Substitutions in a nanobody against a bacterial NIL domain-containing protein

Target, a bacterial NIL domain-containing protein: MKSPKEKVCERVYLTFPKDLVKEPIVCWLAKKFDIIFNIRGSTVTSEMGLVAIEIEGERGEVEKALQWLRDKGVLVEPIEKNVIE

Starting nanobody, numbered sequentially rather than by an antibody scheme: EVQLVESGGGLVQPGGSLRLSCAASGFTFSESIMSWVRQAPGKGLEWVAVILLKGALADYVDSVKGRFTISRDNAKKSLYLQMNSLRAEDTAVYYCARLDWDDLDLYRAGGVRGQGTLVTVSS

Computed backbone of the complex, before any changes:
Amino acid sequence: MKSPKEKVCERVYLTFPKDLVKEPIVCWLAKKFDIIFNIRGSTVTSEMGLVAIEIEGERGEVEKALQWLRDKGVLVEPIEKNVIE
Amino acid sequence: EVQLVESGGGLVQPGGSLRLSCAASGFTFSESIMSWVRQAPGKGLEWVAVILLKGALADYVDSVKGRFTISRDNAKKSLYLQMNSLRAEDTAVYYCARLDWDDLDLYRAGGVRGQGTLVTVSS
């Protein structure tokens, strides 16, 4: 059973469509939620921005943050940690 | 070991079409962002196309937009590049690449061990 107060670390690809690339969504993410995150990599093409991010915090807060990103129109794709290894 | 094996290259006339394939093994393909890069004779690597995990979103270098289509089949662990309306300037060795989680470099060849597949567009 997983509680909202359990500390978690999620690996996520974030994809920002072209119309969102210019908005400071990562800045708002940092200000709105009690989480710590680390950007592991990023790239931008003409049509999208792509960010690999690790997000840590209480499960409930992390889930709220990810859903807020989806509500803004960000494609949020969680992945399993180090599944290749 | 991560392996990426390209195939489908060959000689084609201008205006023709080819479909490149890439067979992947040694990693979780469905959780990897994939790309195609190419190297024309005497030139450096050029990023061609990128495709996200589910295949819903893709992007391309401007010179191939509208002519090339990247796709993937996660069940078969395969990446594809459909190349239409080929031009002489598309002549290159084409490489399949995996973007590393913590680097996201479009040009990174992510453990590719083959030599790519040669596409020659010539009259």
């Amino acid at each position: 059973m997983k509680s909202p107060k359990e500390k978690v670390c999620e690996r996520v690809y974030l994809t920002f469509p072209k119309d969102l690339v210019k908005e400071p969504i990562v800045c708002w993410l940092a200000k709105k939620f009690d989480i710590i995150f680390n950007i592991r990599g990023s790239t931008v093409t003409s049509e999208m921005g792509l960010v690999a991010i690790e997000i840590e915090g209480e499960r409930g807060e992390v889930e709220k943050a990810l859903q807020w990103l989806r509500d803004k129109g960000v494609l949020v794709e969680p992945i399993e940690k180090n599944v290749i290894e | 070991e991560v392996q990426l094996v390209e195939s489908g290259g060959g000689l084609v006339q201008p205006g023709g079409s080819l479909r490149l394939s890439c067979a992947a093994s040694g990693f979780t393909f469905s959780e990897s962002i994939m790309s195609w890069v190419r190297q024309a004779p005497g030139k450096g690597l050029e990023w061609v196309a990128v495709i996200l995990l589910k295949g819903a979103l893709a992007d391309y270098v401007d010179s191939v937009k509208g002519r090339f289509t990247i796709s993937r089949d996660n069940a078969k662990k395969s990446l594809y590049l459909q190349m239409n309306s080929l031009r002489a300037e598309d002549t290159a060795v084409y490489y399949c690449a995996r973007l590393d989680w913590d680097d996201l470099d479009l040009y990174r060849a992510g453990g590719v061990r083959g030599q790519g597949t040669l596409v020659t567009v010539s009259s």

All structures and changes in binding described here are computed predictions, not measurements.

Variant 1. It would seem that p.Ile33Leu (CDR1), p.Leu52Tyr (CDR2) and p.Asp103Leu (CDR3) together leave predicted affinity for the target far lower. In the starting binder, Ile33 rests against target Tyr13 and Leu50, Leu52 meets target Thr15, Met48 and Leu50, and Asp103 is peripheral. The variant cannot be placed reliably on the target, so crowding by the larger tyrosine is only a possibility. The starting design is kept.

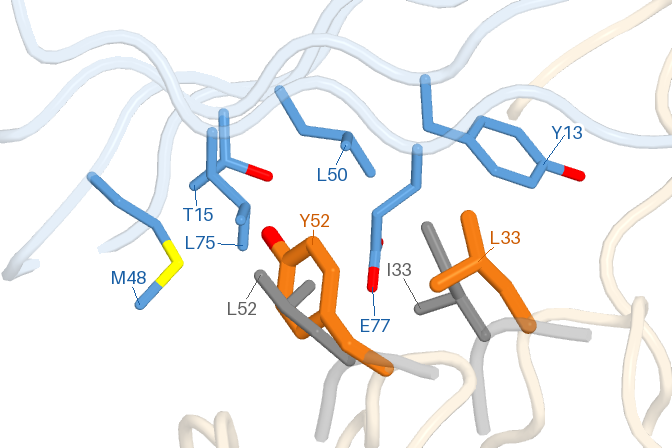
Substitutions p.Leu52Tyr and p.Ile33Leu, with old side chains gray, new ones orange, and target residues, including Tyr13, Met48 and Leu50, blue. These views use one predicted model apiece and draw its polar contacts as dashes; the text counts only contacts that most of the models share.

Variant 2. With p.Ile33Phe, p.Lys54Tyr (CDR2) and p.Trp101Gln (CDR3), predicted affinity decreases sharply, and the starting design stays. Binder Lys54 only grazes target Glu77, but Trp101 covers a broad target patch including Arg11, Tyr13, Arg40 and Ile79. No dependable complex emerges. Glutamine may be too small and polar for that patch, and phenylalanine too bulky to replace Ile33.

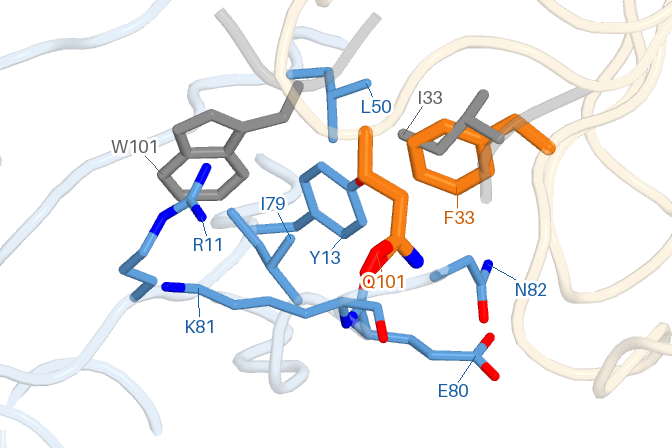
Substitutions p.Trp101Gln and p.Ile33Phe with target Arg11, Tyr13, Leu50 and Ile79.

Variant 3. The CDR3 substitution p.Leu104Ser is predicted to leave the starting binder less able to bind the target, and is dropped. Leu104 lies across the target's strands, against Tyr13, Gly41, Ser42 and Leu50 through Ala52. The variant's placement is uncertain, but a small, polar serine probably cannot cover this largely nonpolar surface.

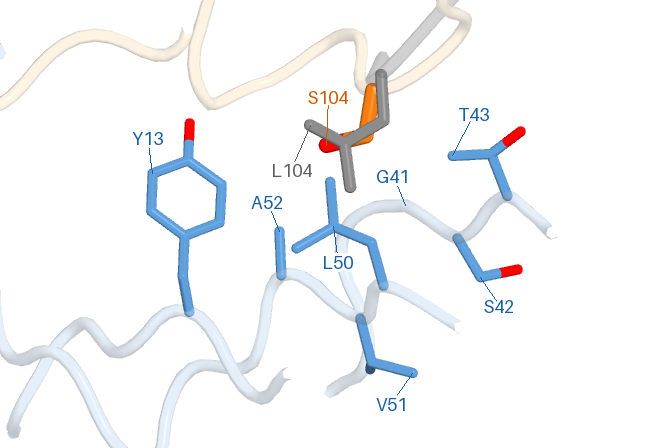
Substitution p.Leu104Ser with target Tyr13, Gly41, Leu50 and Ala52.

Variant 4. The variant with p.Arg98Glu and p.Trp101Phe, both in CDR3, looks in the predictions like a better binder than the starting design. Phe101 keeps tryptophan's contacts with target Arg11, Tyr13, Arg40, Ala52, Ile53 and Ile79, losing Glu54, so a smaller ring appears sufficient. Binder residue 98 makes no lasting target contact in either form, though its charge reversal could still contribute. Both substitutions are carried forward.

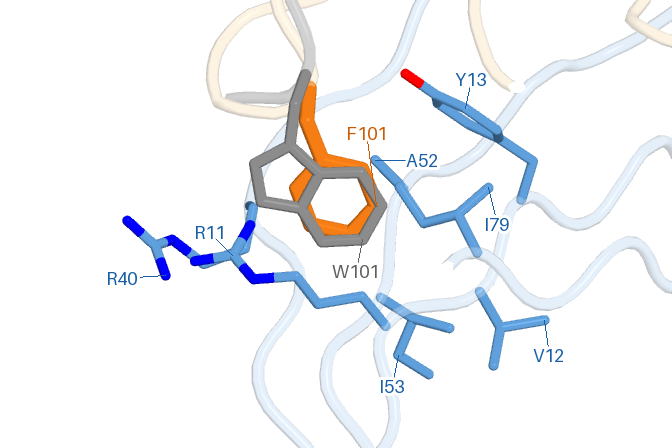
Substitution p.Trp101Phe with target Arg11, Tyr13, Arg40 and Ile79.

Variant 5. It would seem that p.Asp103Leu with p.Leu104Ile leaves computed affinity lower than that of the best design so far. Binder Leu103 finds no steady partner, and Ile104 loses leucine's contacts with target Leu50 and Val51. Either an exposed hydrophobic side chain or the altered branching could be responsible.

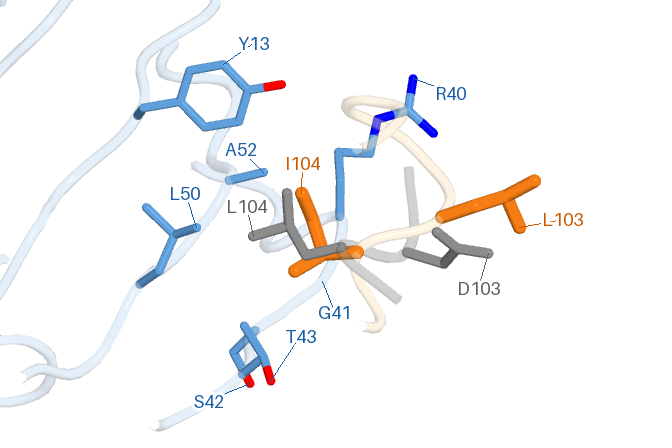
Substitutions p.Leu104Ile and p.Asp103Leu with target Tyr13, Arg40, Ser42 and Leu50.

Variant 6. With p.Asp59Glu (CDR2), p.Phe101Arg and p.Leu106Glu (CDR3), modelled affinity decreases greatly. Binder Asp59 normally hydrogen-bonds to target Thr45, Ser46 and the loop backbone at Ser46 and Glu47, while Leu106 leans on target Thr43. The new contacts cannot be assigned, although an arginine at 101 might be repelled by target Arg11 and Arg40.

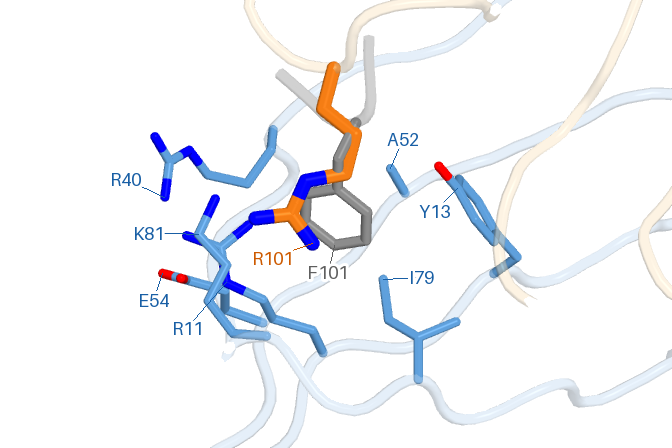
Substitution p.Phe101Arg, superimposed on the earlier design's pose, with target Arg11, Tyr13, Arg40 and Glu54.

Variant 7. The CDR3 pair p.Asp102Trp and p.Leu106Ser is expected to leave the binder far less able to bind the target. The salt bridge from Asp102 to target Arg40 disappears, and Ser106 lets go of target Thr43. Trp102 hydrogen-bonds to target Tyr13 and enters the patch used by binder Phe101, which loses target Arg11, Arg40 and Ile53. The rings appear to compete for one site.

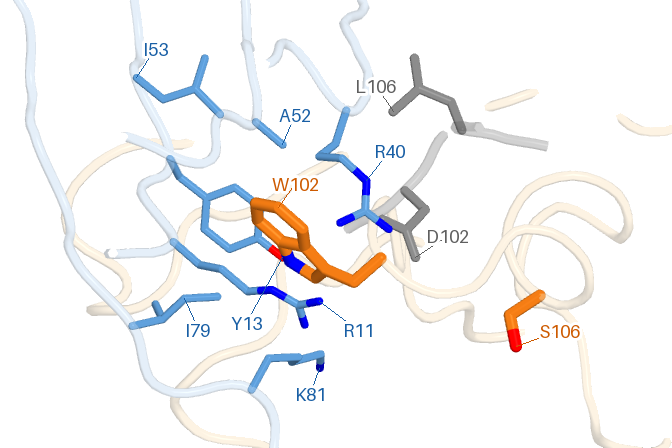
Substitutions p.Asp102Trp and p.Leu106Ser with target Arg11, Tyr13, Arg40 and Ile53.

Variant 8. The p.Ile33Phe, p.Asp59Ser and p.Leu106His variant looks, as modelled, like a much worse binder than the best design so far. It alters the residues facing target Tyr13 and Leu50, Thr45 through Glu47, and Thr43 all at once. Serine may not reproduce aspartate's hydrogen bonds, but without a trustworthy complex the cause remains open.

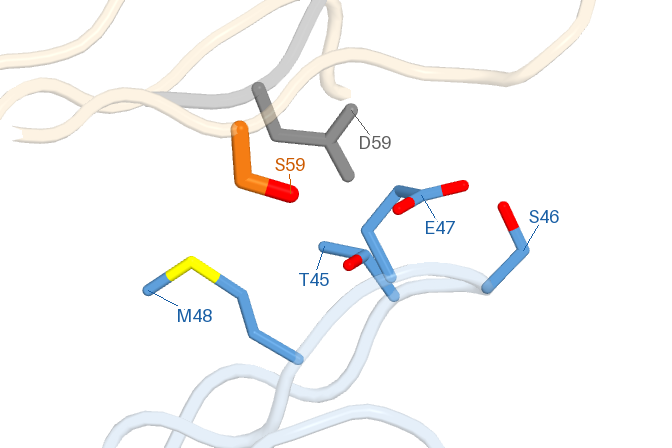
Substitution p.Asp59Ser with target Thr45, Ser46, Glu47 and Met48.

Variant 9. It would seem that p.Thr28Ala and p.Ile33Thr, both in CDR1, leave predicted affinity much lower. Ala28 reaches target Glu85 where threonine has no stable contact, but Thr33 only skims target Tyr13 and Leu50. CDR2 also loses contacts with target Met48, Glu77 and the Ser46 backbone, suggesting that Ile33 helps seat the neighbouring loop.

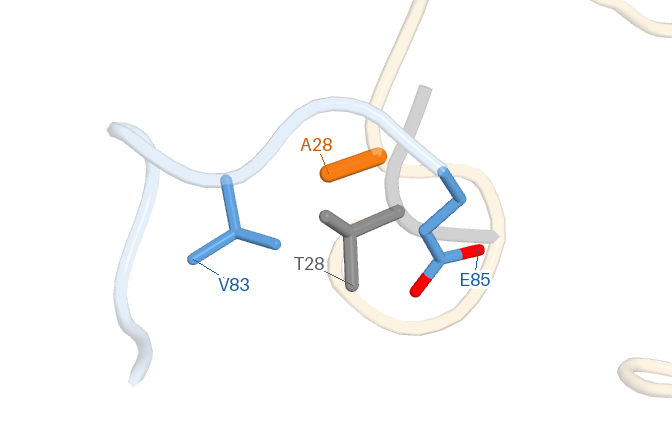
Substitution p.Thr28Ala with target Val83 and Glu85.

Variant 10. With p.Phe101Pro and p.Leu106Ile, computed affinity decreases steeply. No clear binding arrangement results. Proline removes the aromatic ring beside target Tyr13 and restricts the CDR3 backbone, a likelier cause than the conservative change beside target Thr43.

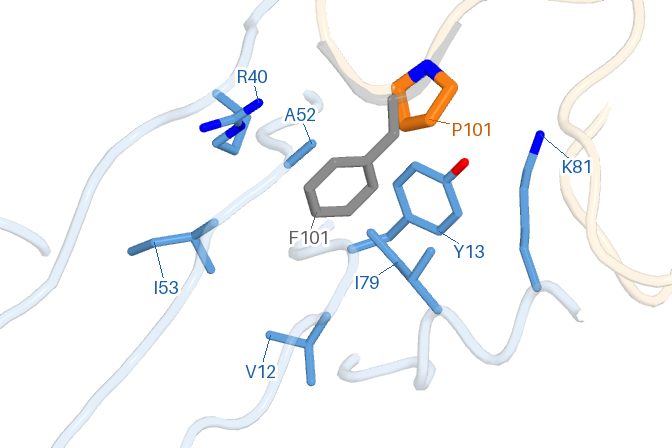
Substitution p.Phe101Pro with target Tyr13, Arg40, Ala52 and Ile79.

Variant 11. The p.Asp103Arg substitution is predicted to leave the binder about as able to bind the target as before, and is not adopted. Both side chains merely brush target Arg40, Gly41 and Ser42, which probably explains why even a charge reversal is tolerated.

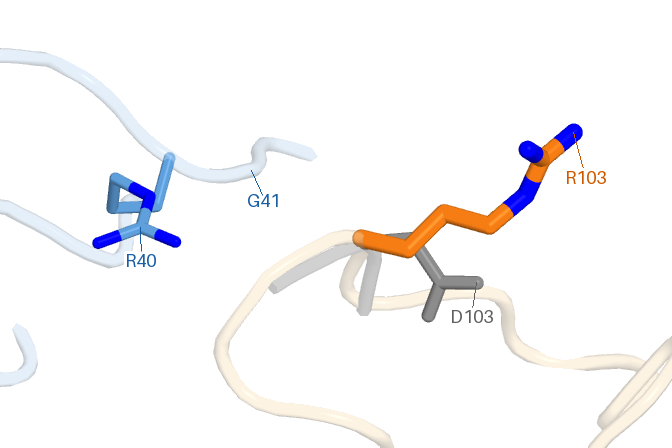
Substitution p.Asp103Arg with target Arg40 and Gly41.

Variant 12. The p.Ile33Asp variant looks in the predictions like a worse binder than the best design so far. Aspartate gives up the packing against target Tyr13 and Leu50 and brings a negative charge near target Glu77. Binder Glu31 also loses its hold on target Ile79 and Glu80. New contacts elsewhere, including a hydrogen bond from binder Asp62 to target Ser46, apparently do not compensate.

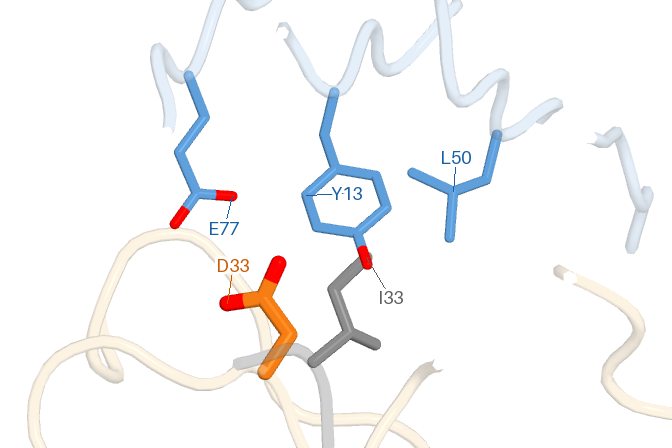
Substitution p.Ile33Asp with target Tyr13, Leu50 and Glu77.

Variant 13. It would seem that p.Ile33Asp combined with p.Ala58His (CDR2) leaves modelled affinity far lower. Binder Ala58 sits at the fringe of target Met48, where a bulky histidine might compound the cost of Asp33. The complex is too uncertain to confirm this.

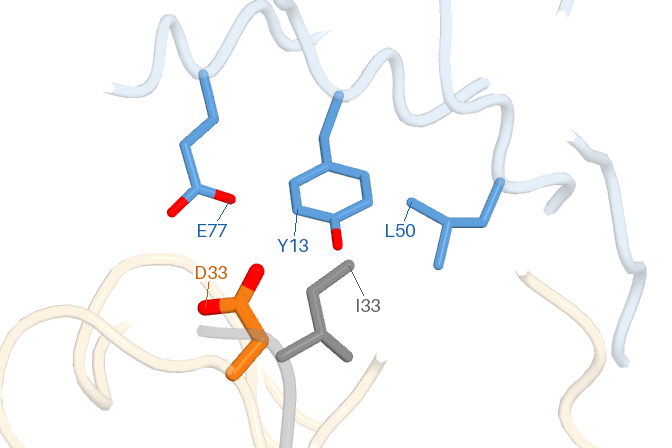
Substitution p.Ile33Asp in this variant, with target Tyr13, Leu50 and Glu77.

Variant 14. With p.Phe101Trp and p.Asp102Gly, predicted affinity decreases. The restored tryptophan adds contact with target Val12 and a hydrogen bond to target Glu54, and the glycine backbone bonds to target Tyr13. Losing the salt bridge to target Arg40, or making CDR3 more flexible, may outweigh these additions.

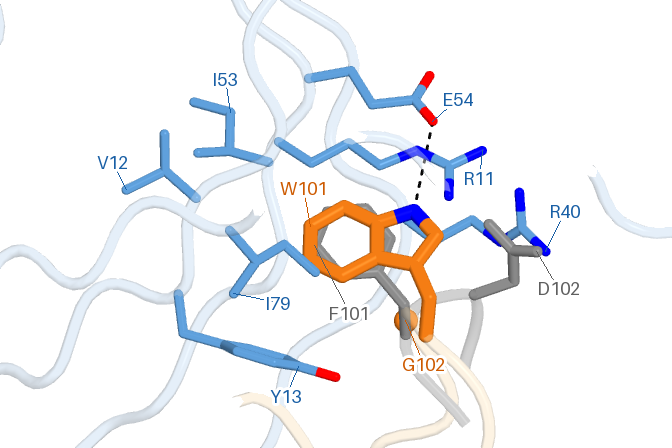
Substitutions p.Phe101Trp and p.Asp102Gly with target Val12, Tyr13, Arg40 and Glu54.

Variant 15. Together, p.Leu104Val and p.Leu106Val are expected to leave the binder roughly as able to bind the target, and neither is kept. Val104 retains only target Leu50 and Ala52, and Val106 draws back from target Thr43. Binder Phe101 meanwhile gains target Val12 and Glu54, which may offset the smaller side chains.

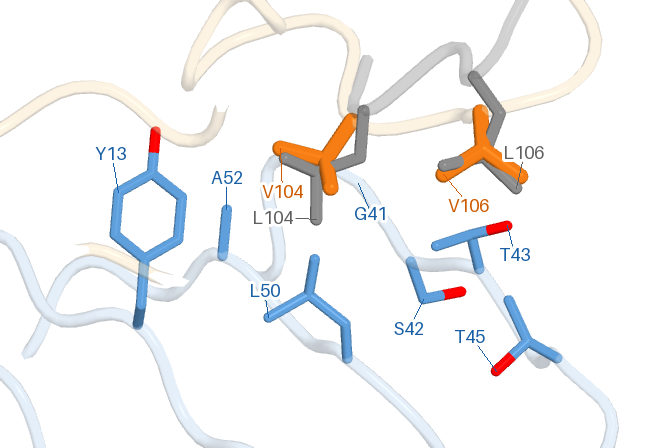
Substitutions p.Leu104Val and p.Leu106Val with target Thr43, Thr45, Leu50 and Ala52.

Variant 16. The CDR2 variant p.Leu53Ile looks, as modelled, like a better binder than the best design so far, and replaces it. Isoleucine lies against target Tyr13 and Glu77 just as leucine does, while binder Leu104 loses contact with target Tyr13. These contacts do not explain the gain.

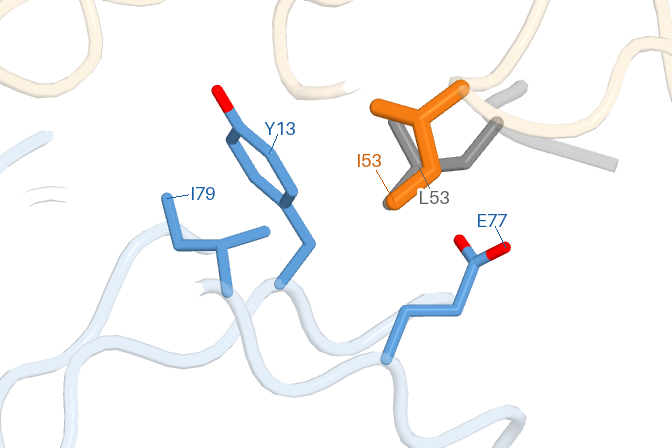
Substitution p.Leu53Ile with target Tyr13, Glu77 and Ile79.

Variant 17. It would seem that p.Thr28Trp, p.Asp59Val and p.Asp103Gln leave computed affinity lower. Trp28 picks up target Lys81 and Asn82, and Gln103 stays peripheral. Val59 still touches target Thr45 and Glu47 but cannot form aspartate's hydrogen bonds, and the binder's framework Lys65 loses its bond to target Ser46. This missing polar network is the likeliest cost.

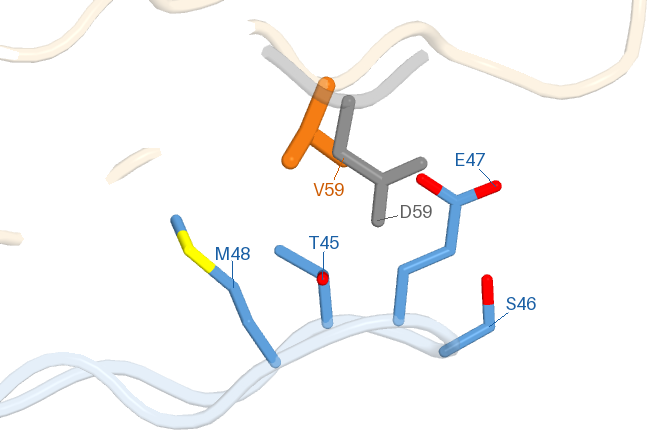
Substitution p.Asp59Val with target Thr45, Ser46, Glu47 and Met48.

Variant 18. With p.Leu52Thr, p.Lys54Ser and p.Leu106Ile, predicted affinity increases, and all three are carried forward. Ser54 hydrogen-bonds through both side chain and backbone to target Glu77, which lysine scarcely engages. Thr52 keeps target Thr15 and trades Met48 and Leu50 for target Leu75, which binder Ala56 and Leu57 now also meet. Ile106 settles against target Thr43. Smaller side chains may let CDR2 approach more closely, although no substitution is tested alone.

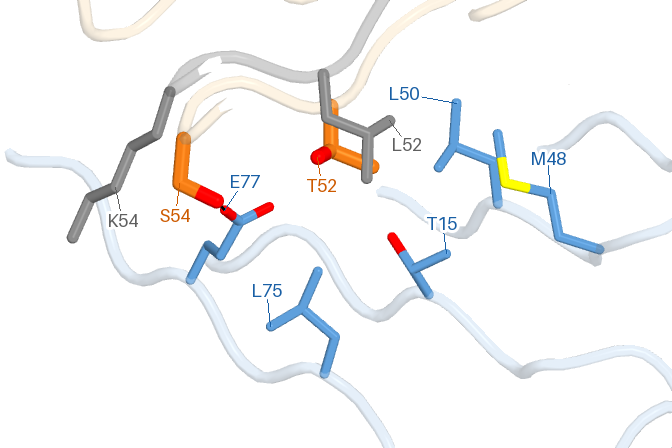
Substitutions p.Leu52Thr and p.Lys54Ser with target Thr15, Met48, Leu75 and Glu77.

Variant 19. The CDR1 substitutions p.Glu31Asn and p.Ser32Tyr, with p.Ala58Thr, are predicted to leave the binder about equally able to bind the target, and are not adopted. Asn31 preserves the contacts with target Ile79 and the Glu80 backbone, and its own backbone bonds to target Tyr13. Binder Tyr32 and Thr58 make only glancing contact, consistent with little net effect.

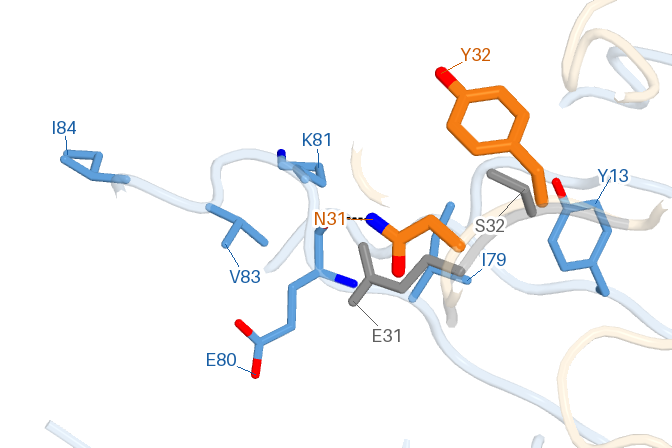
Substitutions p.Glu31Asn and p.Ser32Tyr with target Tyr13, Ile79 and Glu80.

The best design overall is variant 18, which carries p.Leu52Thr, p.Leu53Ile, p.Lys54Ser, p.Arg98Glu, p.Trp101Phe and p.Leu106Ile. It is predicted to bind far better than the starting design, and its interface is modelled with confidence.

Final sequence: EVQLVESGGGLVQPGGSLRLSCAASGFTFSESIMSWVRQAPGKGLEWVAVITISGALADYVDSVKGRFTISRDNAKKSLYLQMNSLRAEDTAVYYCAELDFDDLDIYRAGGVRGQGTLVTVSS

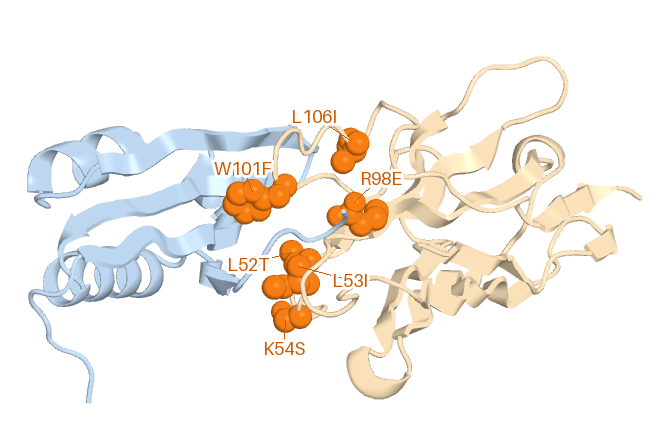
The final complex, with the target pale blue, the binder pale orange, and side chains that differ from the start as orange spheres.

Against this target, the predictions favor a hydrophobic centre on the strands around target Tyr13, Leu50 and Ala52. On the binder, that means an aromatic ring at 101, where phenylalanine suffices, isoleucine at 33 and 53, and leucine at 104. An aliphatic residue at 106 suits target Thr43, and valines at 104 and 106 are tolerated together. Around this centre, they favor short polar side chains: Asp59 for target Thr45 through Glu47, Asp102 for target Arg40, and Thr52 with Ser54 for target Thr15, Leu75 and Glu77. Binder positions 31, 32 and 103 appear to allow some variation.

The predictions disfavor aspartate at binder position 33 and serine at 104, each tested alone. Combined substitutions suggest, less directly, avoiding other replacements for Ile33, a nonaromatic residue at 101, a competing ring at 102, and any loss of the Asp59 hydrogen bonds or the Asp102 salt bridge.